Biochemist: Which surface of the target, Transcriptional regulator (Modular protein), does this 94-residue minibinder cover? Here are the sequences.

Target: MSDLAAALDVVGARWALLIVEQLLDGPQRYGDLQRALGVPTNMLAIRLRELEDAGVLARLPLRHNTRAYALTERGLALRESIQALGTWAAAGRPAYSTPPNSEVTEPSTKTS

Starting binder: MEYTREEYERMSDEELERYLEEFIRREEGRLSEEEREGLRRLRRIAERLGREGREYALRVARFILVESAAEALEKAEEGLLEYLRAIGAVGRPR

Folding the sequences together gives this model.
């Protein structure tokens, strides 16, 4: 089995790398992950369980039924791979060249 | 000594590191074997992943302290002990 095939067995399902990406900056509650990703709740629960079983992330042992998750060291090691995929995707449009933008439109303030 | 949720949130990373070092020093002789293994694993994570791993571990610790302090009936430091127990048990039969 190739190394890429092994990686896809762990993180190849839809949403899996997006979940890891959301957690790169720290723990998140289940509801915050759902809102950030817009993922159906049944799908999010399945992916979190699979990533947990694979040792990529762990449920934090918080009290009072708080569901929160954080990456393990295995999960954190995916940072560079995720960044590289994002860079590749941004550069990969065949008609895309990097024209100078005449004016930067202010991005909408992200409200959280 | 326990702090409020807001105080844990406002601690700088340096203050939190000092607090966690003092917490570990206070608890070290009283830790269970699972908690000691959890602490050893946390230290290895920081060594293997360097600064990024240390910063992430601080974010996890702050999150646990904040959440535990918000639950008025329990000491926030009990949340840290439970976390150390949980990560110390990784890879062990249950």
């Amino acid at each position: 089995m190739s190394d890429l095939a092994a990686a896809l067995d762990v993180v190849g399902a839809r949403w899996a790398l997006l979940i890891v990406e959301q957690l790169l900056d720290g723990p998140q509650r289940y509801g915050d992950l759902q809102r950030a990703l817009g993922v159906p709740t049944n799908m999010l629960a399945i992916r979190l369980r699979e990533l947990e079983d694979a040792g990529v992330l762990a449920r934090l042992p918080l009290r009072h039924n708080t569901r929160a998750y954080a990456l393990t060291e295995r999960g954190l090691a995916l940072r560079e791979s995720i960044q590289a995929l994002g860079t590749w995707a941004a550069a990969g449009r065949p008609a895309y060249s990097t024209p100078p933008n005449s004016e930067v439109t202010e991005p909408s303030t992200k409200t959280s | 000594m326990e702090y409020t949720r807001e105080e844990y949130e406002r601690m700088s990373d340096e203050e939190l590191e000092r607090y966690l070092e003092e917490f570990i020093r206070r608890e070290e002789g009283r830790l269970s074997e699972e908690e000691r293994e959890g602490l050893r694993r946390l230290r290895r994570i920081a060594e293997r992943l360097g600064r990024e791993g240390r910063e992430y571990a601080l974010r996890v610790a702050r999150f646990i302290l904040v959440e535990s302090a918000a639950e008025a009936l329990e000491k926030a430091e009990e949340g840290l002990l439970e976390y150390l127990r949980a990560i110390g048990a990784v890879g062990r039969p249950r």

Structural biologist: It spans the target's helical residues E73, L76 and R79, the stretch from L23 to R29, and the loop from L60 to H64. Binder helix 4 makes most of the contacts, flanked by helices 3 and 5. All structures and outcomes here are computed, not measured.

Biochemist: Let's compare each variant with the best binder so far, the reference. Is I64M+E71H an improvement or a regression?

Structural biologist: Neither; it is predicted to perform on par. Binder I64 only grazes target L62, whereas methionine lies against target L60, P61 and L62. Histidine, however, gives up most of the glutamate's contact with target R63 and H64. The swaps may offset each other, and neither is kept.

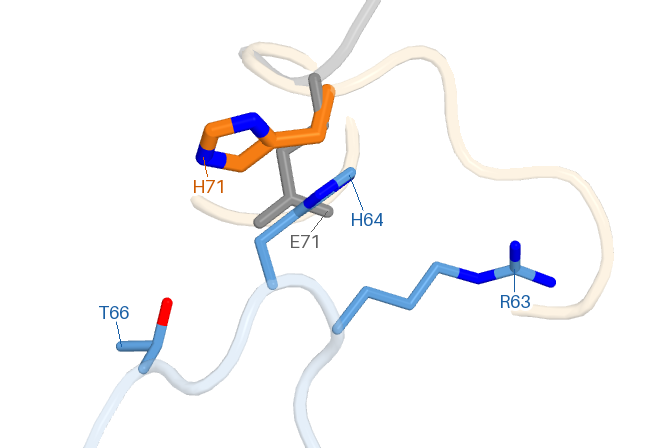
E71H near target R63, H64 and T66, with the old side chain gray, the new one orange and target residues blue. These views use one predicted model apiece and draw its polar contacts as dashes; the text counts only contacts that most of the models share.

Biochemist: Would Y56E tighten or loosen the grip on the target?

Structural biologist: Loosen it, in the prediction. Y56, on binder helix 4, hydrogen-bonds to the backbone of target L23 and L71 and nestles among target L24, D25, G26, L71 and L76. Glutamate retains only L76, and its charge probably suits this leucine-rich site poorly.

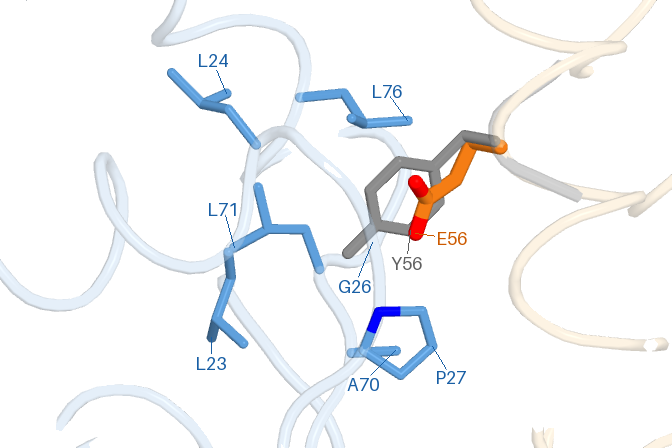
Y56E with target L23, L24, G26, L71 and L76.

Biochemist: Does Y56M+I64M compromise binding?

Structural biologist: Yes, it is expected to. Methionine at 56 touches target G26 and L76 but loses the backbone hydrogen bonds, and the binder shifts. Position 64 gains contact with target L60. Although the swaps come together, this suggests that hydrophobicity alone cannot replace the tyrosine.

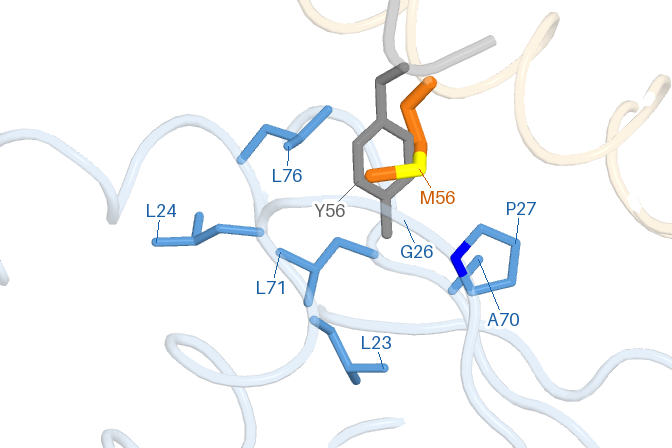
Y56M with target L23, L24, G26, L71 and L76.

Biochemist: Does F63I+Y83F give the target a stronger partner?

Structural biologist: No, an equivalent one, as modelled. Binder F63 covers target P27, R29, L60, L62 and A68, while isoleucine reaches only P27. On helix 5, position 83 still meets target L60 and P61 without its hydroxyl. New contact between binder V60 and target L60 may partly compensate.

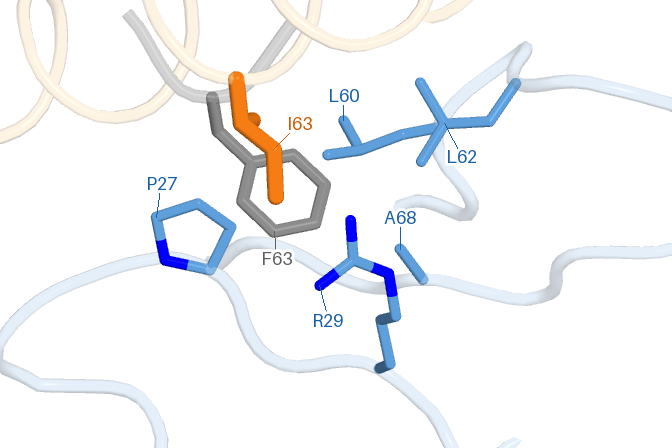
F63I with target P27, R29, L60, L62 and A68.

Biochemist: What happens to binding with Y56R+F63V?

Structural biologist: Predicted binding gets far weaker, and the binder cannot be placed reliably. The pair removes both the tyrosine bonded to the target backbone and the ring over target P27 and L60. Losing both is plausibly too much, but I can't apportion the damage.

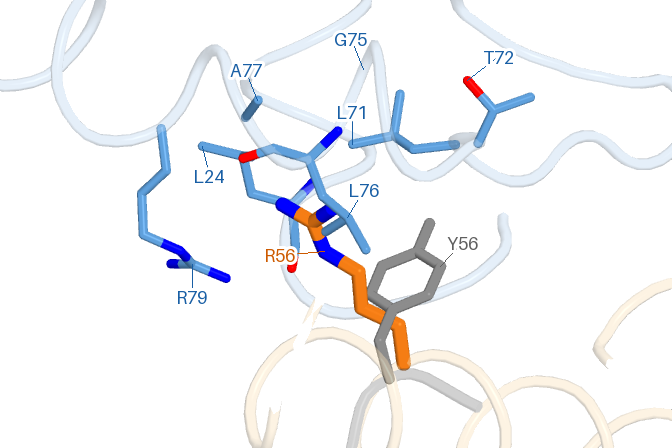
Y56R laid onto the earlier design's pose, with target L24, L71, L76 and R79.

Biochemist: Is E71Y a step forward or back?

Structural biologist: Forward, by prediction, and it becomes the reference. At the end of binder helix 4, glutamate rests against target R63 and H64. Tyrosine keeps the H64 contact and adds a backbone hydrogen bond there. Elsewhere, binder R48 gains a salt bridge with target E73, while binder F63 leaves target R29. Either new bond could contribute.

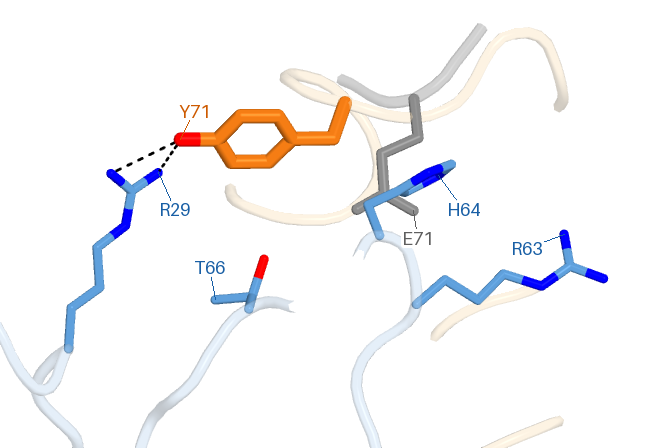
E71Y with target R29, R63, H64 and T66.

Biochemist: Would F63Y+Y71T tighten or loosen the grip?

Structural biologist: Likely neither, according to the model. Tyrosine at 63 preserves the ring's contacts with target P27, L60, L62 and A68. Threonine at 71 still touches target H64 without the backbone hydrogen bond, so that bond seems dispensable. The reference stands.

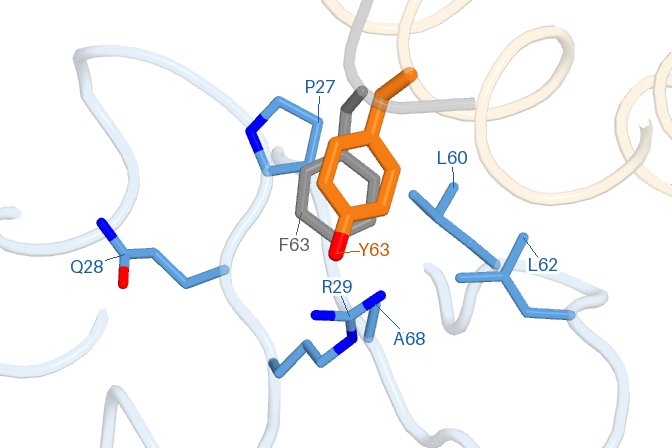
F63Y with target P27, L60, L62 and A68.

Biochemist: Does Y56S+E67Y compromise binding?

Structural biologist: Yes, severely in the prediction, with no dependable arrangement of the complex. Serine has a hydroxyl but probably lacks the reach to bond with target L23 and L71. The other swap removes the charge behind binder E67's salt bridge to target R29, so both may hurt.

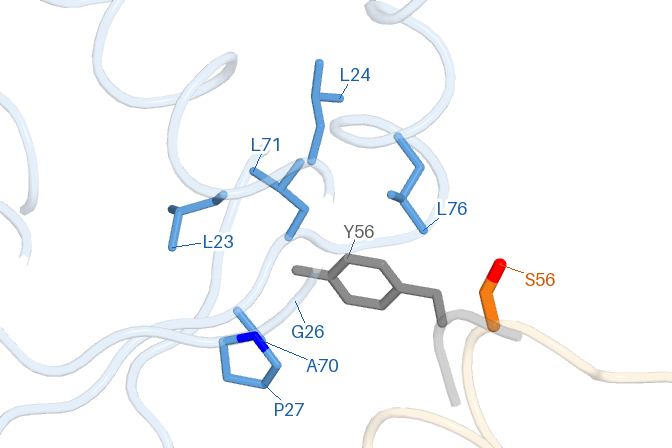
Y56S with target L23, L24, G26, L71 and L76.

Biochemist: Is R59L+Y71I a stronger partner for the target?

Structural biologist: No, a weaker one, as computed. On helix 4, leucine keeps the arginine's contact with target G26 but loses target D25. Isoleucine merely brushes target R63 and H64, and binder E82 loses its salt bridge to target R63. A looser hold on both loops may be responsible.

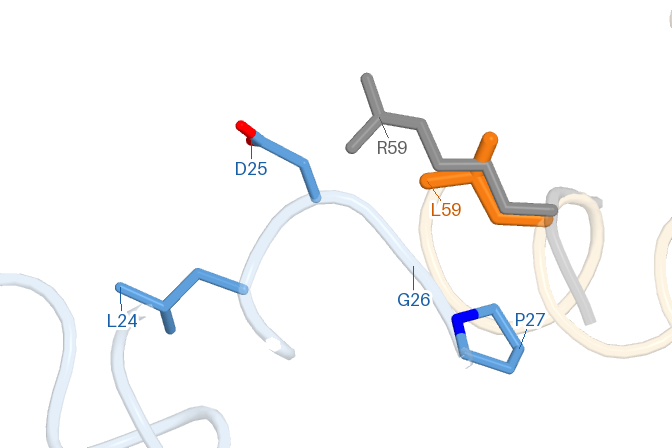
R59L with target L24, D25, G26 and P27.

Biochemist: What if we go with Y56W+A72L?

Structural biologist: Modelled binding gets weaker. Tryptophan keeps the hydrogen bond to target L71 and contact with target L76, but loses target L23, L24 and G26, suggesting that the larger ring fits poorly. Binder loop residue A72 skims target H64, and leucine finds no lasting contact.

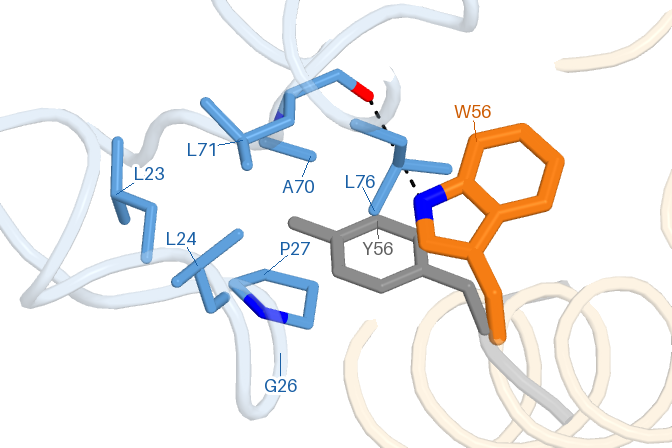
Y56W with target L23, L24, G26, L71 and L76.

Biochemist: Is V60D an improvement or a regression?

Structural biologist: A large predicted regression, leaving the binder's placement uncertain. V60, on binder helix 4, sits against target P27. Aspartate would bring a charge to that nonpolar ring, probably shedding water without finding a compensating partner.

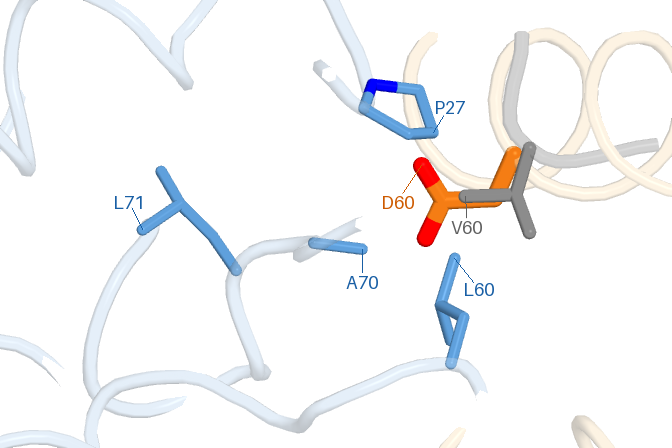
V60D with target P27, L60, A70 and L71.

Biochemist: Would V60T+E82N tighten or loosen the hold?

Structural biologist: Tighten it, the prediction says, and both swaps join the reference. Threonine, uncharged and shaped like valine, stays against target P27. On helix 5, position 82 trades its salt bridge with target R63 for contact with target P61. The contacts don't make clear why this helps, or which swap is responsible.

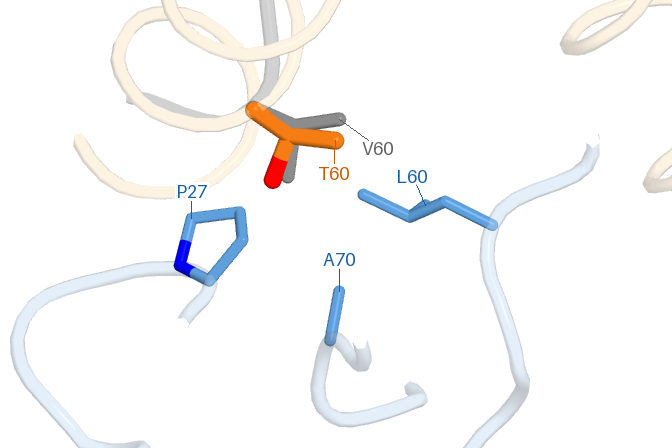
V60T with target P27, L60 and A70.

Biochemist: Does F63N+L73E compromise binding?

Structural biologist: Yes, computed binding is far worse, and no trustworthy bound structure emerges. Small, polar asparagine replaces the ring lying on target P27, Q28, L60 and A68, while glutamate replaces a helix 5 leucine touching target R63 and H64. Lost nonpolar contact is a plausible cause.

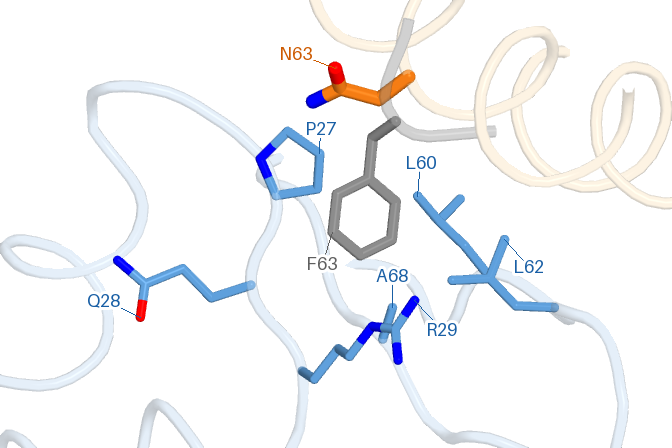
F63N with target P27, Q28, L60 and A68.

Biochemist: Does Y56G+Y71Q make a stronger partner?

Structural biologist: No, a far weaker one is predicted, without a reliable position on the target. Glycine removes the side chain bonded to target L23 and L71 and may destabilize helix 4. Glutamine replaces a tyrosine that, in this reference, touches target H64 and hydrogen-bonds to target T66.

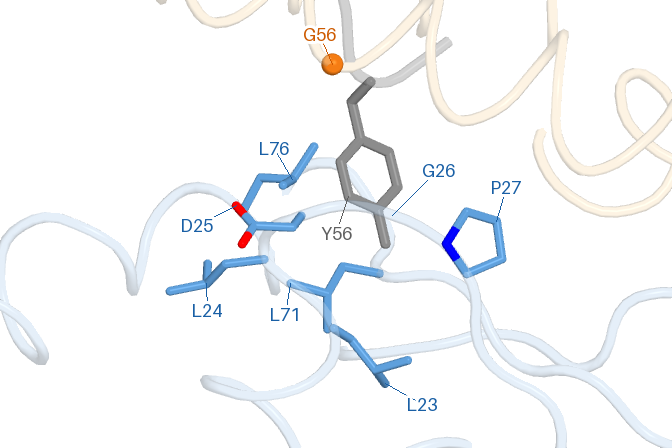
Y56G with target L23, L24, G26, L71 and L76.

Biochemist: What happens with I45M+L73P?

Structural biologist: Predicted binding improves greatly, making this the reference. On helix 3, methionine leans on target E73, as isoleucine does. Proline gives up the leucine's contacts with target R63 and H64, while binder T60 gains target L60 and binder Y71 gains target R63. Proline may stiffen the start of helix 5, but the contacts don't explain so large a gain, and neither swap is tested alone.

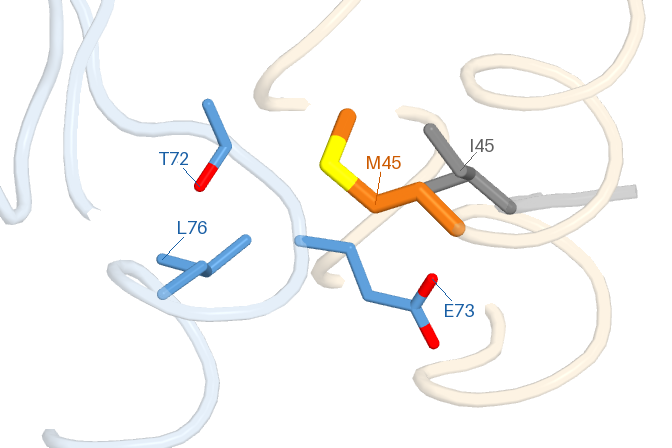
I45M with target T72, E73 and L76.

Biochemist: Is R59K+Y71H an improvement or a regression?

Structural biologist: Neither; it is modelled on par and isn't kept. Lysine preserves the positive charge beside target D25 and hydrogen-bonds to its backbone. Histidine, like tyrosine, lies against target R63 and H64. Both swaps appear to conserve the relevant chemistry.

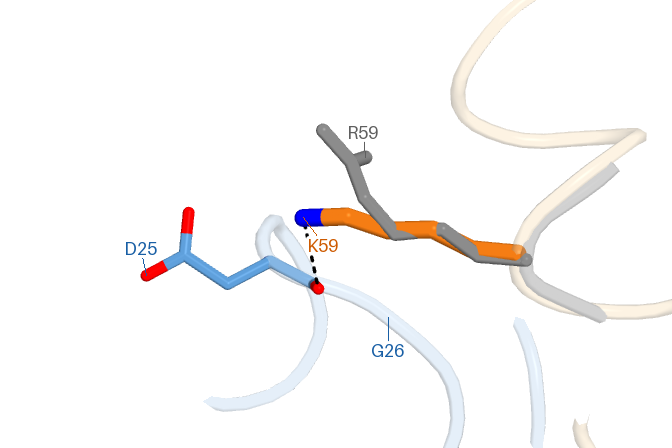
R59K with target D25 and G26.

Biochemist: Would L49Y+T60M tighten or loosen the grip?

Structural biologist: Loosen it greatly, by prediction. L49, on binder helix 3, touches target L76, whereas tyrosine meets target E73 and A77 instead. Methionine keeps target P27 but exchanges target L60 for A70, and binder I64 loses target L62. The added bulk may disturb how the helices sit.

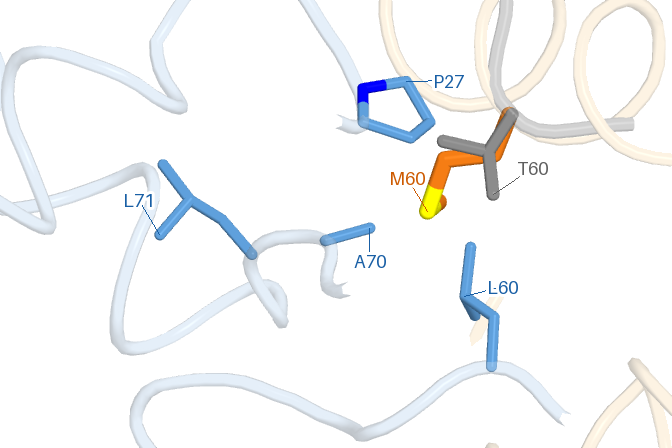
T60M with target P27, L60, A70 and L71.

Biochemist: Does R44P+F63W compromise binding?

Structural biologist: Yes, in the model it does. Proline removes binder R44's salt bridge with target E73 and may distort helix 3. Tryptophan reaches target R29 but loses target L60, while binder I64 and E67 both come away from target L62. Either swap could account for the decline.

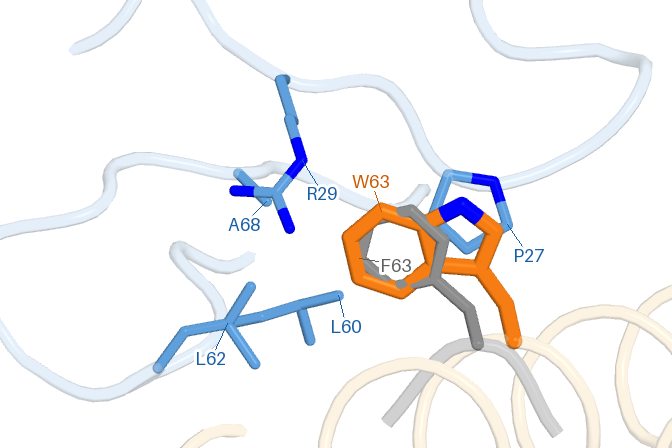
F63W with target P27, R29, L60, L62 and A68.

Biochemist: Does I64V+N82L give the target a stronger partner?

Structural biologist: No, an equivalent one is expected. The shorter valine keeps target L62 but loses target L60, as do binder T60, F63 and Y83. Leucine only skims target P61 and L62, where asparagine rests on P61. The thinner contacts don't explain the even result, and the reference stays.

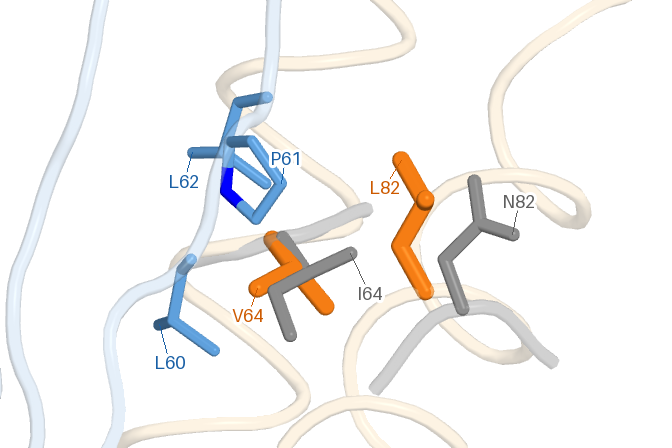
I64V+N82L with target L60, P61 and L62.

Biochemist: Which design is best overall?

Structural biologist: The one carrying I45M+V60T+E71Y+L73P+E82N, which is predicted to bind far better than the start, in a confidently modelled complex.

Final binder: MEYTREEYERMSDEELERYLEEFIRREEGRLSEEEREGLRRLRRMAERLGREGREYALRTARFILVESAAYAPEKAEEGLLNYLRAIGAVGRPR

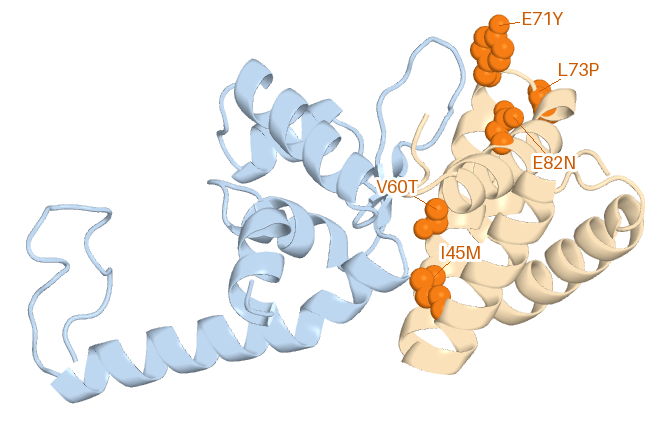
The whole final complex, with the target pale blue, the binder pale orange and side chains that differ from the start as orange spheres.

Biochemist: So what does this target want from a binder?

Structural biologist: The predictions favor tyrosine at binder position 56, with its ring among the target's leucines and hydrogen bonds to the backbone of target L23 and L71. Every variant replacing it fares worse, though only glutamate is tested alone. Further along helix 4, they favor a compact, uncharged residue at 60 against target P27, and phenylalanine at 63, where tyrosine and isoleucine are tolerated in paired swaps. Arginine or lysine suits 59, beside target D25. At 71, tyrosine beats glutamate against target H64, although paired variants with threonine or histidine match it.

Around that core, the best model has binder L49 on target L76, and salt bridges from binder R44 and R48 to target E73, binder E52 to target R79, and binder E67 to target R29. Binder M45 with P73, and T60 with N82, earn credit only as pairs.

The predictions argue against negative charge at binder 56 or 60. Less certainly, because those swaps come paired, they disfavor extra bulk at 49 and 60, asparagine or tryptophan at 63, and proline at 44 within helix 3.